# Nanobody mutations against a coiled coil domain-containing protein

The target is a coiled coil domain-containing protein from the FCB group of bacteria.

Target sequence, possibly a single domain: MDDRQDYLAKLQSQKDVWQAQLAQLQVQADTQDEQNRDAYYEMIDNLQKMLGNFNEKFDALKKSVEDDSWKDVKKEMEELLKATNDAFGTVTARFKSELSD

Starting nanobody, numbered sequentially along the chain: QVQLVESGGGSVQPGGSLRLSCVVSGYTSNNRYVGWFRQVPGKGLEWVSGILVEKGATYYADSVKGRFTISQDNAKNTVYLQMNSLKPEDTAMYYCAAVLIGTYRRRGYPYWGKGTQVTVSS

Folding the sequences together gives this model.
Amino acid sequence: MDDRQDYLAKLQSQKDVWQAQLAQLQVQADTQDEQNRDAYYEMIDNLQKMLGNFNEKFDALKKSVEDDSWKDVKKEMEELLKATNDAFGTVTARFKSELSD
Amino acid sequence: QVQLVESGGGSVQPGGSLRLSCVVSGYTSNNRYVGWFRQVPGKGLEWVSGILVEKGATYYADSVKGRFTISQDNAKNTVYLQMNSLKPEDTAMYYCAAVLIGTYRRRGYPYWGKGTQVTVSS
């Protein structure tokens, strides 16, 4: 089994989770009253930018022609993975806290 | 223009089952998220379950895992929510909403249905 292909599959699965979370947050933000809506959309906009950057690095990893270099990209991907997970977790928790009741 | 129509709501006793349907019309792509949300009057909207239609990936709130199943029939442009082992706390108006993947606007509007009522009581 190709370690690089396994890693790409793991990252693709994580990207799908984030895409679904982003869509869920967009739906939830749409339910906010006018005075709160901009703050929620700003958080969503920041998540979209982080996901966009992750997608660019992911695409670069998929297109790499040098097998040895992919492990250096993997380290950068792991740091970005953690940062993006932390951001989605923070925003999701804030939406849950402020939207309950 | 995209329209979502929910159906399948009703009254059941605790432990019962219902299957909700969300028919999506007027769409141009399978690259979308469809989610089920519920609301009790006077309470906030609660996310229940969602599906990425193109990939078929499914997601559930902890409160419904193991009891509810989201699925789809793309030939009928329909997303389903099978609700088993229903409890009184599942009583709510259930809405489906759709978001097109890859088209984000700051005031981007999900497409919403009008809702279908689920009531669980003895």

All structures and effects on binding here are computed, not measured, and reflect how a structure prediction model rates each interface.

## Trial 1: R106->I and P110->F

With R106->I and P110->F in CDR3, the binder likely ranks below the parent sequence, here the starting nanobody. Neither residue at 106 holds a target contact. P110 lies against target V27 and D30, whereas F110 meets A23 and V27. The pose shifts, and binder W112 loses its hydrogen bond to D30 and its contact with T31. The larger ring may fit poorly here, although the two mutations are not separated.

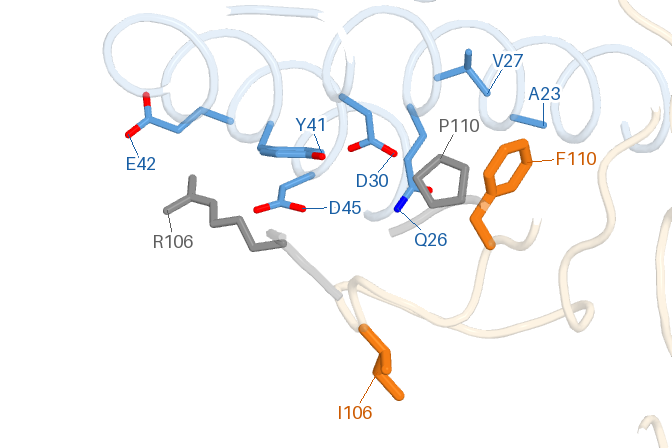
P110->F and R106->I, with old side chains in gray, new ones in orange and target residues, including A23, V27 and D30, in blue. The close-ups each come from a single predicted structure, whose polar contacts are dashed; the text goes by what most predictions agree on, which may be fewer bonds.

## Trial 2: R106->S and P110->W

With the parent sequence as the baseline, R106->S with P110->W sharply lowers predicted affinity. No reliable pose emerges, so the new contacts are unknown. R106 has no lasting contact to lose, which points tentatively to tryptophan being too bulky for proline's place against target V27 and D30.

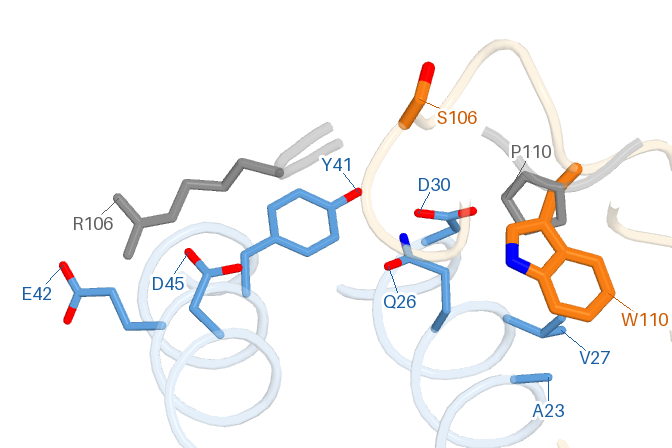
P110->W and R106->S near target V27, D30 and Y41.

## Trial 3: R106->S

Introducing R106->S alone is expected to leave binding intact. Neither arginine nor serine engages the target consistently. This makes W110 the likelier cause of the drop in trial 2. The parent sequence stays as it is.

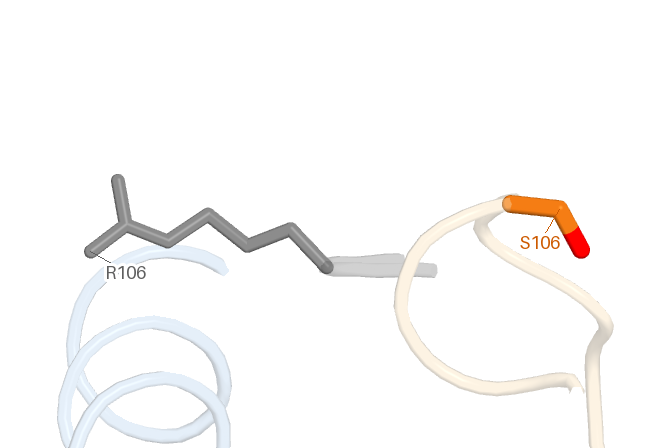
R106->S, with the old binder laid onto the new pose and no target residue close enough to draw.

## Trial 4: R107->V and G108->V

With R107->V and G108->V in CDR3, the binder likely ranks alongside the parent sequence. R107 only grazes target Y41, while V107 rests against it. Position 108 goes from no lasting contact to touching Q26 and forming a backbone hydrogen bond to Y41, and binder F37 picks up Q24. The added contacts bring no predicted gain, and neither mutation is kept.

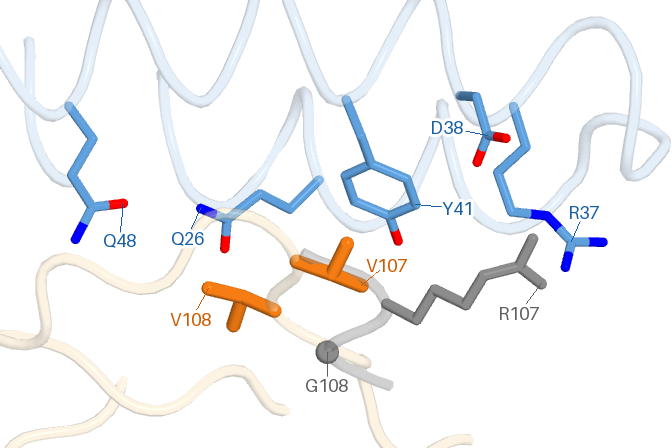
R107->V and G108->V near target Q26 and Y41.

## Trial 5: Y33->N

Relative to the parent sequence, Y33->N in CDR1 greatly lowers predicted affinity. The tyrosine covers target A20, A23 and Q24, and with asparagine the binder has no dependable placement. Alanines leave a shallow, nonpolar patch on a helix, which an aromatic ring can plausibly cover much better than a short amide.

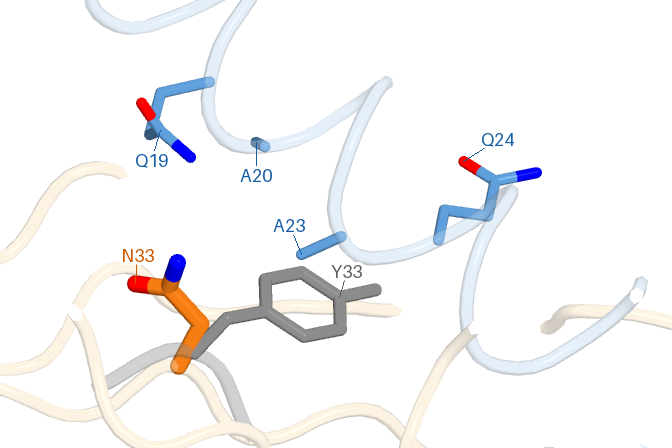
Y33->N laid onto the earlier design's pose, beside target A20, A23 and Q24.

## Trial 6: L100->R and Y109->D

Introducing L100->R and Y109->D in CDR3 is predicted to raise binding substantially. Neither position has a steady target contact before or after. The changes appear elsewhere: binder F37 gains target Q24, and binder R105 gains Y41. Trading two hydrophobic residues for opposite charges might favor a better loop shape, but the contacts do not establish this, and neither mutation can be credited alone. Both enter the parent sequence.

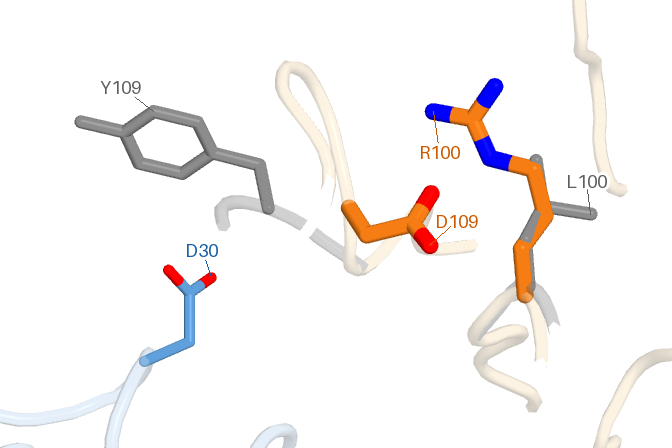
L100->R and Y109->D, shown with target D30.

## Trial 7: I101->S and G102->L

With I101->S and G102->L in CDR3, the binder likely falls below the updated parent sequence. I101 leans on target Q19, whereas S101 only brushes Q26. L102 takes up the Q19 contact, where glycine only skimmed Q19 and Q48. Moving the hydrophobic side chain along by one position apparently does not compensate, and losing glycine's flexibility may also matter.

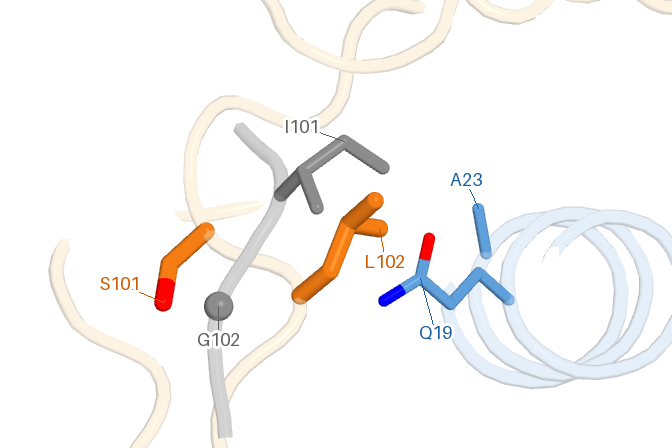
I101->S and G102->L near target Q19 and A23.

## Trial 8: A57->L

Against the parent sequence, A57->L in CDR2 keeps predicted affinity at baseline. Alanine makes no persistent contact, while leucine reaches target D16. A nonpolar touch on an acidic residue already engaged by binder L52 and K55 probably adds little. A57 stays.

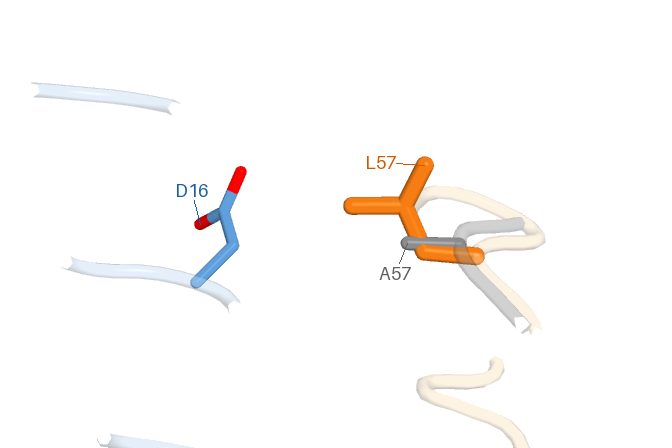
A57->L beside target D16.

## Trial 9: Y33->T and R105->G

Introducing Y33->T in CDR1 and R105->G in CDR3 is expected to lower binding. Threonine retains target A23 but gives up A20 and Q24. Glycine exchanges arginine's contacts with Q26 and Y41, and its salt bridge with D45, for a backbone hydrogen bond to Q26.

Elsewhere, binder Y104 gains target Q19 and L22, and binder L45 forms a backbone hydrogen bond to Q28. However, P110 loses V27 and W112 loses its bond to D30. Both mutations shrink a contacting side chain, so either could contribute to the decline.

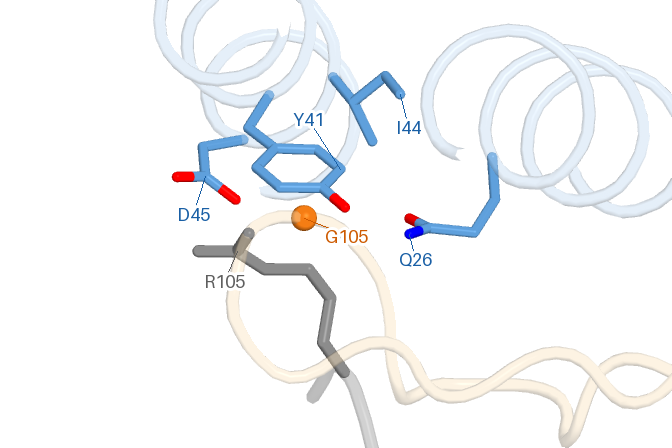
R105->G near target Q26, Y41 and D45, with the old binder laid onto the new pose.

## Trial 10: P110->G

With P110->G, the binder likely ranks beneath the parent sequence. Proline sits against target V27 and D30, while glycine only grazes D30. Binder R105 also loses Y41 and its salt bridge with D45, and W112 loses its hydrogen bond to D30. In this sequence, proline's rigidity may help hold the loop where R105 can make those contacts.

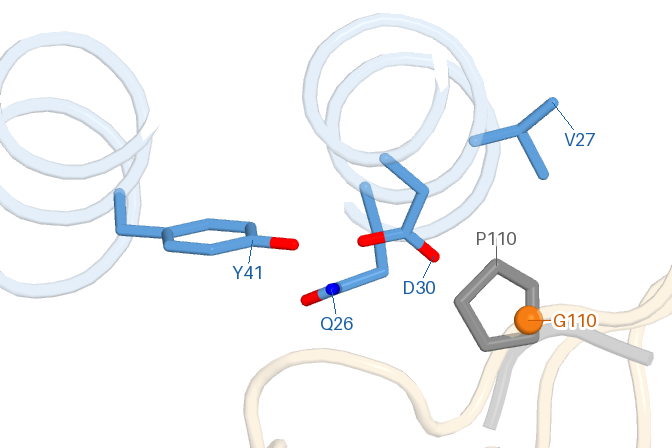
P110->G near target V27, D30 and Y41.

## Trial 11: L52->E and Y104->H

Taking the parent sequence as the baseline, L52->E in CDR2 with Y104->H in CDR3 lowers predicted affinity steeply. L52 rests on target D16 and A20. Glutamate instead puts a negative charge near D16, and binder K55 no longer lies against that residue. Position 104 only skims Q48 as either tyrosine or histidine, so the changes at 52, including charge repulsion, are the more plausible cause.

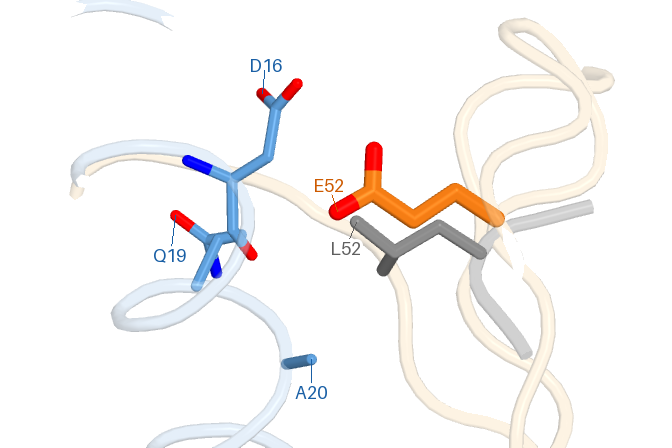
L52->E near target D16, Q19 and A20.

## Trial 12: L52->M and K55->R

Introducing L52->M and K55->R in CDR2 is predicted to weaken binding. Methionine keeps target A20 but trades D16 for Q19. Arginine preserves lysine's contact and salt bridge with D16 and also reaches Q12. Both swaps are conservative, so this site may be sensitive to shape, though the trial cannot show which one is responsible.

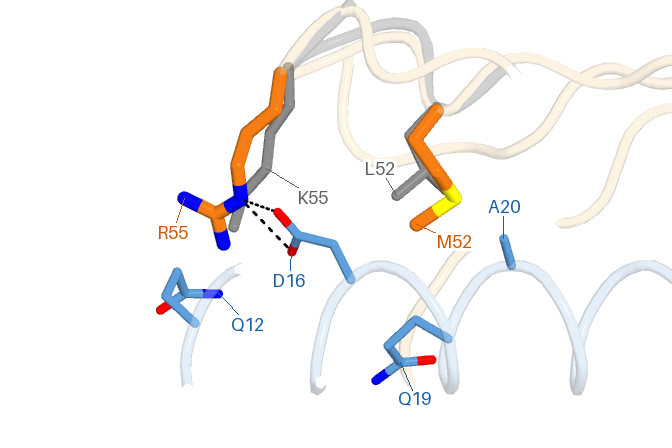
L52->M and K55->R near target Q12, D16, Q19 and A20.

## Trial 13: Y33->D and L52->F

With Y33->D and L52->F, the binder likely ranks far below the parent sequence. The original residues together cover target D16, A20, A23 and Q24, and the variant cannot be placed with confidence. Aspartate would bring a charge to the alanine patch, and phenylalanine may crowd the space leucine fills. Either could be enough.

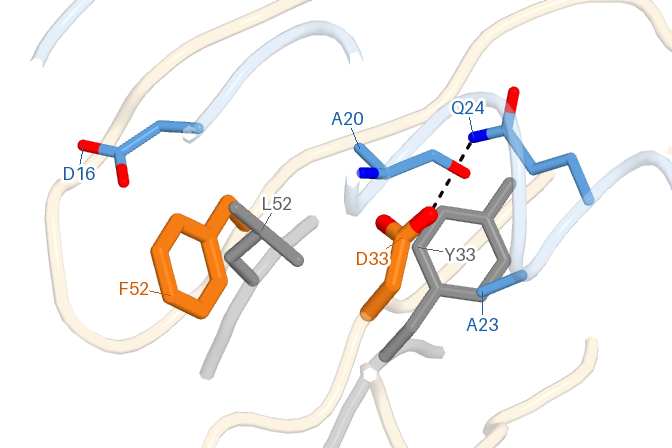
Y33->D and L52->F near target D16, A20, A23 and Q24.

## Trial 14: L52->I

Compared with the parent sequence, L52->I lowers predicted affinity by a wide margin. Isoleucine keeps the contact with target A20 but loses D16. The two side chains have the same size and similar hydrophobicity, but isoleucine branches closer to the backbone. This single mutation suggests that leucine's particular shape matters, in line with the other variants at 52.

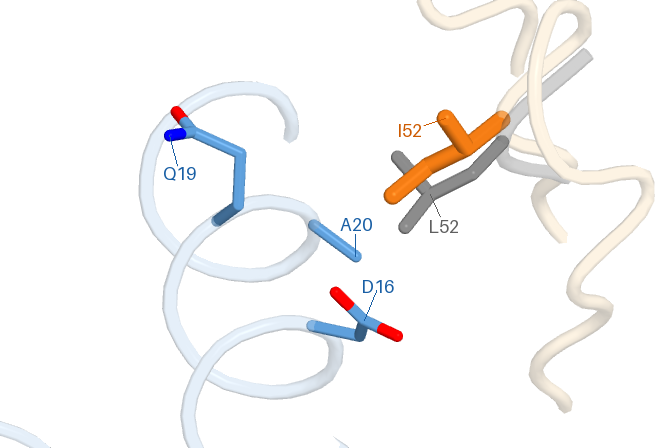
L52->I near target D16 and A20.

## Trial 15: R32->Y and R105->I

Introducing R32->Y in CDR1 and R105->I in CDR3 is expected to raise binding. Position 32 has no steady contact in either form. I105 gives up arginine's salt bridge with target D45, keeps Q26 and Y41, and adds L22, I44 and Q48. A branched hydrocarbon suits this largely hydrophobic patch and may gain more than an exposed salt bridge provided. That is a plausible explanation, but an indirect effect of Y32 is not excluded. Both mutations join the parent sequence.

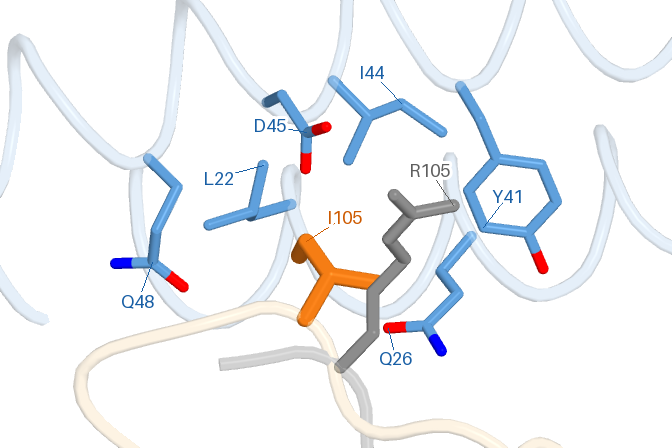
R105->I among target L22, Q26, Y41, I44, D45 and Q48.

## Trial 16: T103->G and D109->N

With T103->G and D109->N in CDR3, the binder likely ranks level with the new parent sequence. Position 103 just brushes target Q48 either way. D109 lightly touches Q26, D30 and Y41, while N109 brushes only Q26, and binder P110 gains Q26. These marginal side chains seem to matter little here, and neither mutation is adopted.

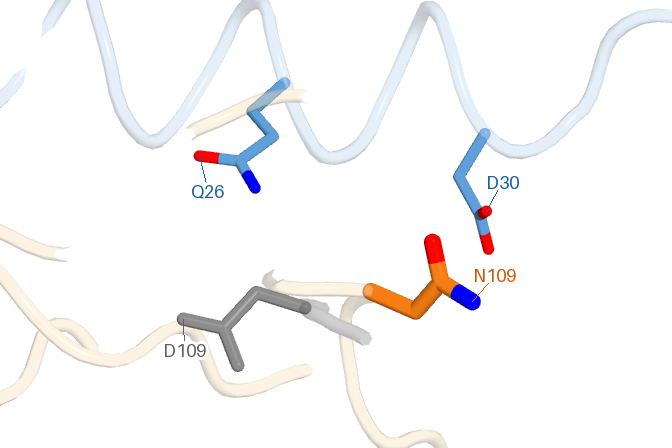
D109->N near target Q26 and D30.

## Trial 17: T103->S and D109->N

Set against the parent sequence, T103->S with D109->N holds predicted affinity at baseline. Serine grazes target Q48 as threonine does, and N109 again only skims Q26. Binder R106 gains Y41 and a salt bridge with D38, while I105 adds a backbone hydrogen bond to Q26 but loses L22. The loop appears able to exchange contacts without net benefit, and the parent sequence is unchanged.

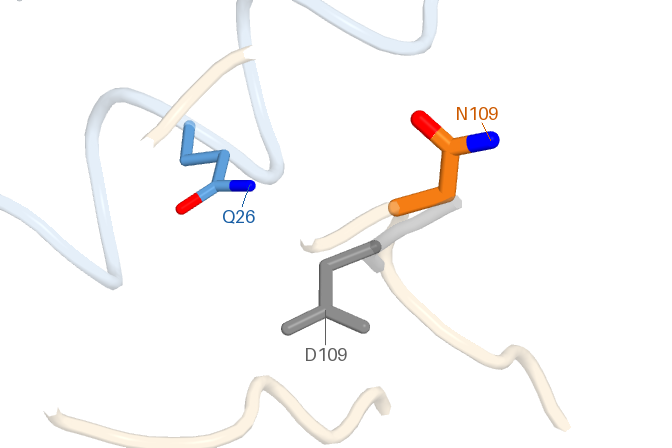
D109->N beside target Q26.

## Trial 18: V99->F

Introducing V99->F in CDR3 is predicted to lower binding severely. Valine fits against target A23 and Q26, and the phenylalanine variant yields no trustworthy pose. The ring probably needs more room than exists between the loop and the helix.

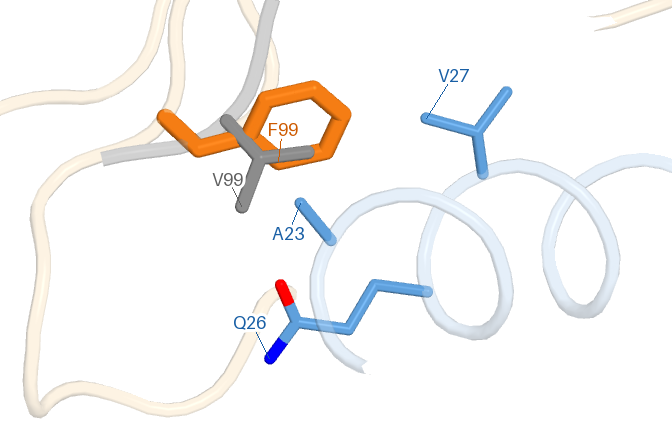
V99->F near target A23, Q26 and V27.

## Trial 19: P110->G

With P110->G, the binder now likely ranks above the parent sequence. Proline's contacts with target V27 and D30 give way to a backbone hydrogen bond to D30, which suits glycine because it has the backbone NH that proline lacks. Binder V99 gains V27, F37 gains Q28, and L45 forms a backbone hydrogen bond to target S100. I105 loses L22, and W112 loses its bond to D30.

This mutation lowered predicted binding in trial 10, before R32->Y and R105->I. With I105 there is no salt bridge to D45 left to disrupt, so the loop may be freer to settle against D30. The mutation is kept.

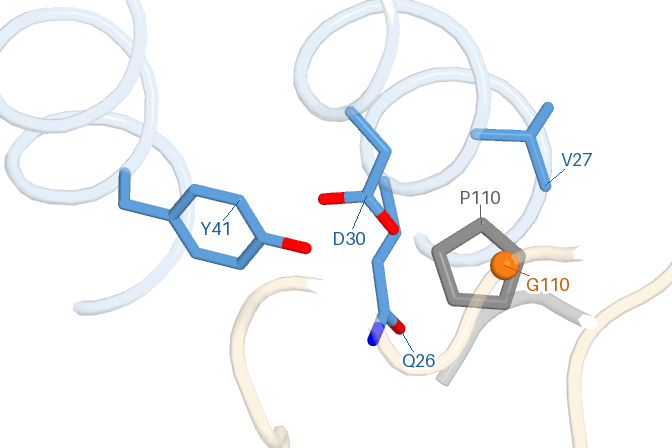
P110->G near target Q26, V27 and D30.

## The final design

The best design carries R32->Y, L100->R, R105->I, Y109->D and P110->G. It is predicted to bind far better than the starting nanobody, and its interface is modelled with confidence.

Final sequence: QVQLVESGGGSVQPGGSLRLSCVVSGYTSNNYYVGWFRQVPGKGLEWVSGILVEKGATYYADSVKGRFTISQDNAKNTVYLQMNSLKPEDTAMYYCAAVRIGTYIRRGDGYWGKGTQVTVSS

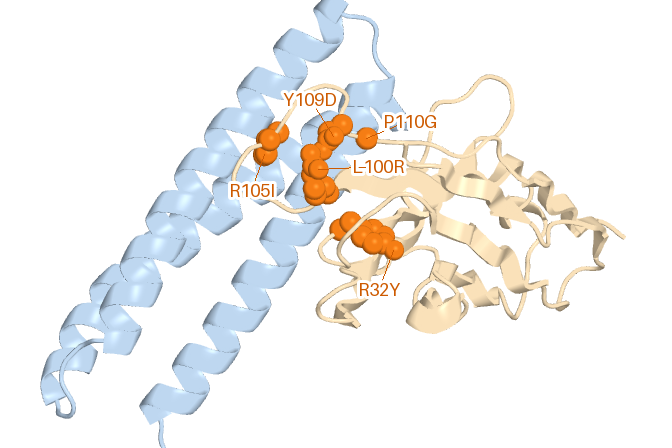
The whole final complex, with the target in pale blue, the binder in pale orange and side chains that differ from the start as orange spheres.

## What this target wants from a binder

The predictions favor close-fitting, mostly hydrophobic coverage of the target helix from D16 to T31. Binder Y33 supplies an aromatic ring over A20, A23 and Q24, and L52 spans D16 and A20, with K55 providing a positive charge for D16. Compact V99 fits against A23, Q26 and V27, while I101 meets Q19. Binder F37, W47, Y59, A97 and W112 complete this surface, although none was mutated.

At target Y41, I44 and Q48, the favored design uses hydrophobic I105. At target D30 it uses backbone hydrogen bonds from binder G108, D109 and G110, with glycine at 110 preferred only once Y32 and I105 are present. Binder R107 forms salt bridges with D38 and D45 in the final model, but their value is untested. The R100 and D109 pair brings the largest predicted gain, for reasons the contacts leave open.

The predictions argue against small polar residues at binder position 33, large aromatics at 99 or 110, and replacing L52, whether with an acid beside target D16 or with an isomer as close as isoleucine. Extra contacts from binder positions 57, 107 and 108 bring no predicted gain where tried, and a mutation rejected in one sequence can merit another look after nearby residues change.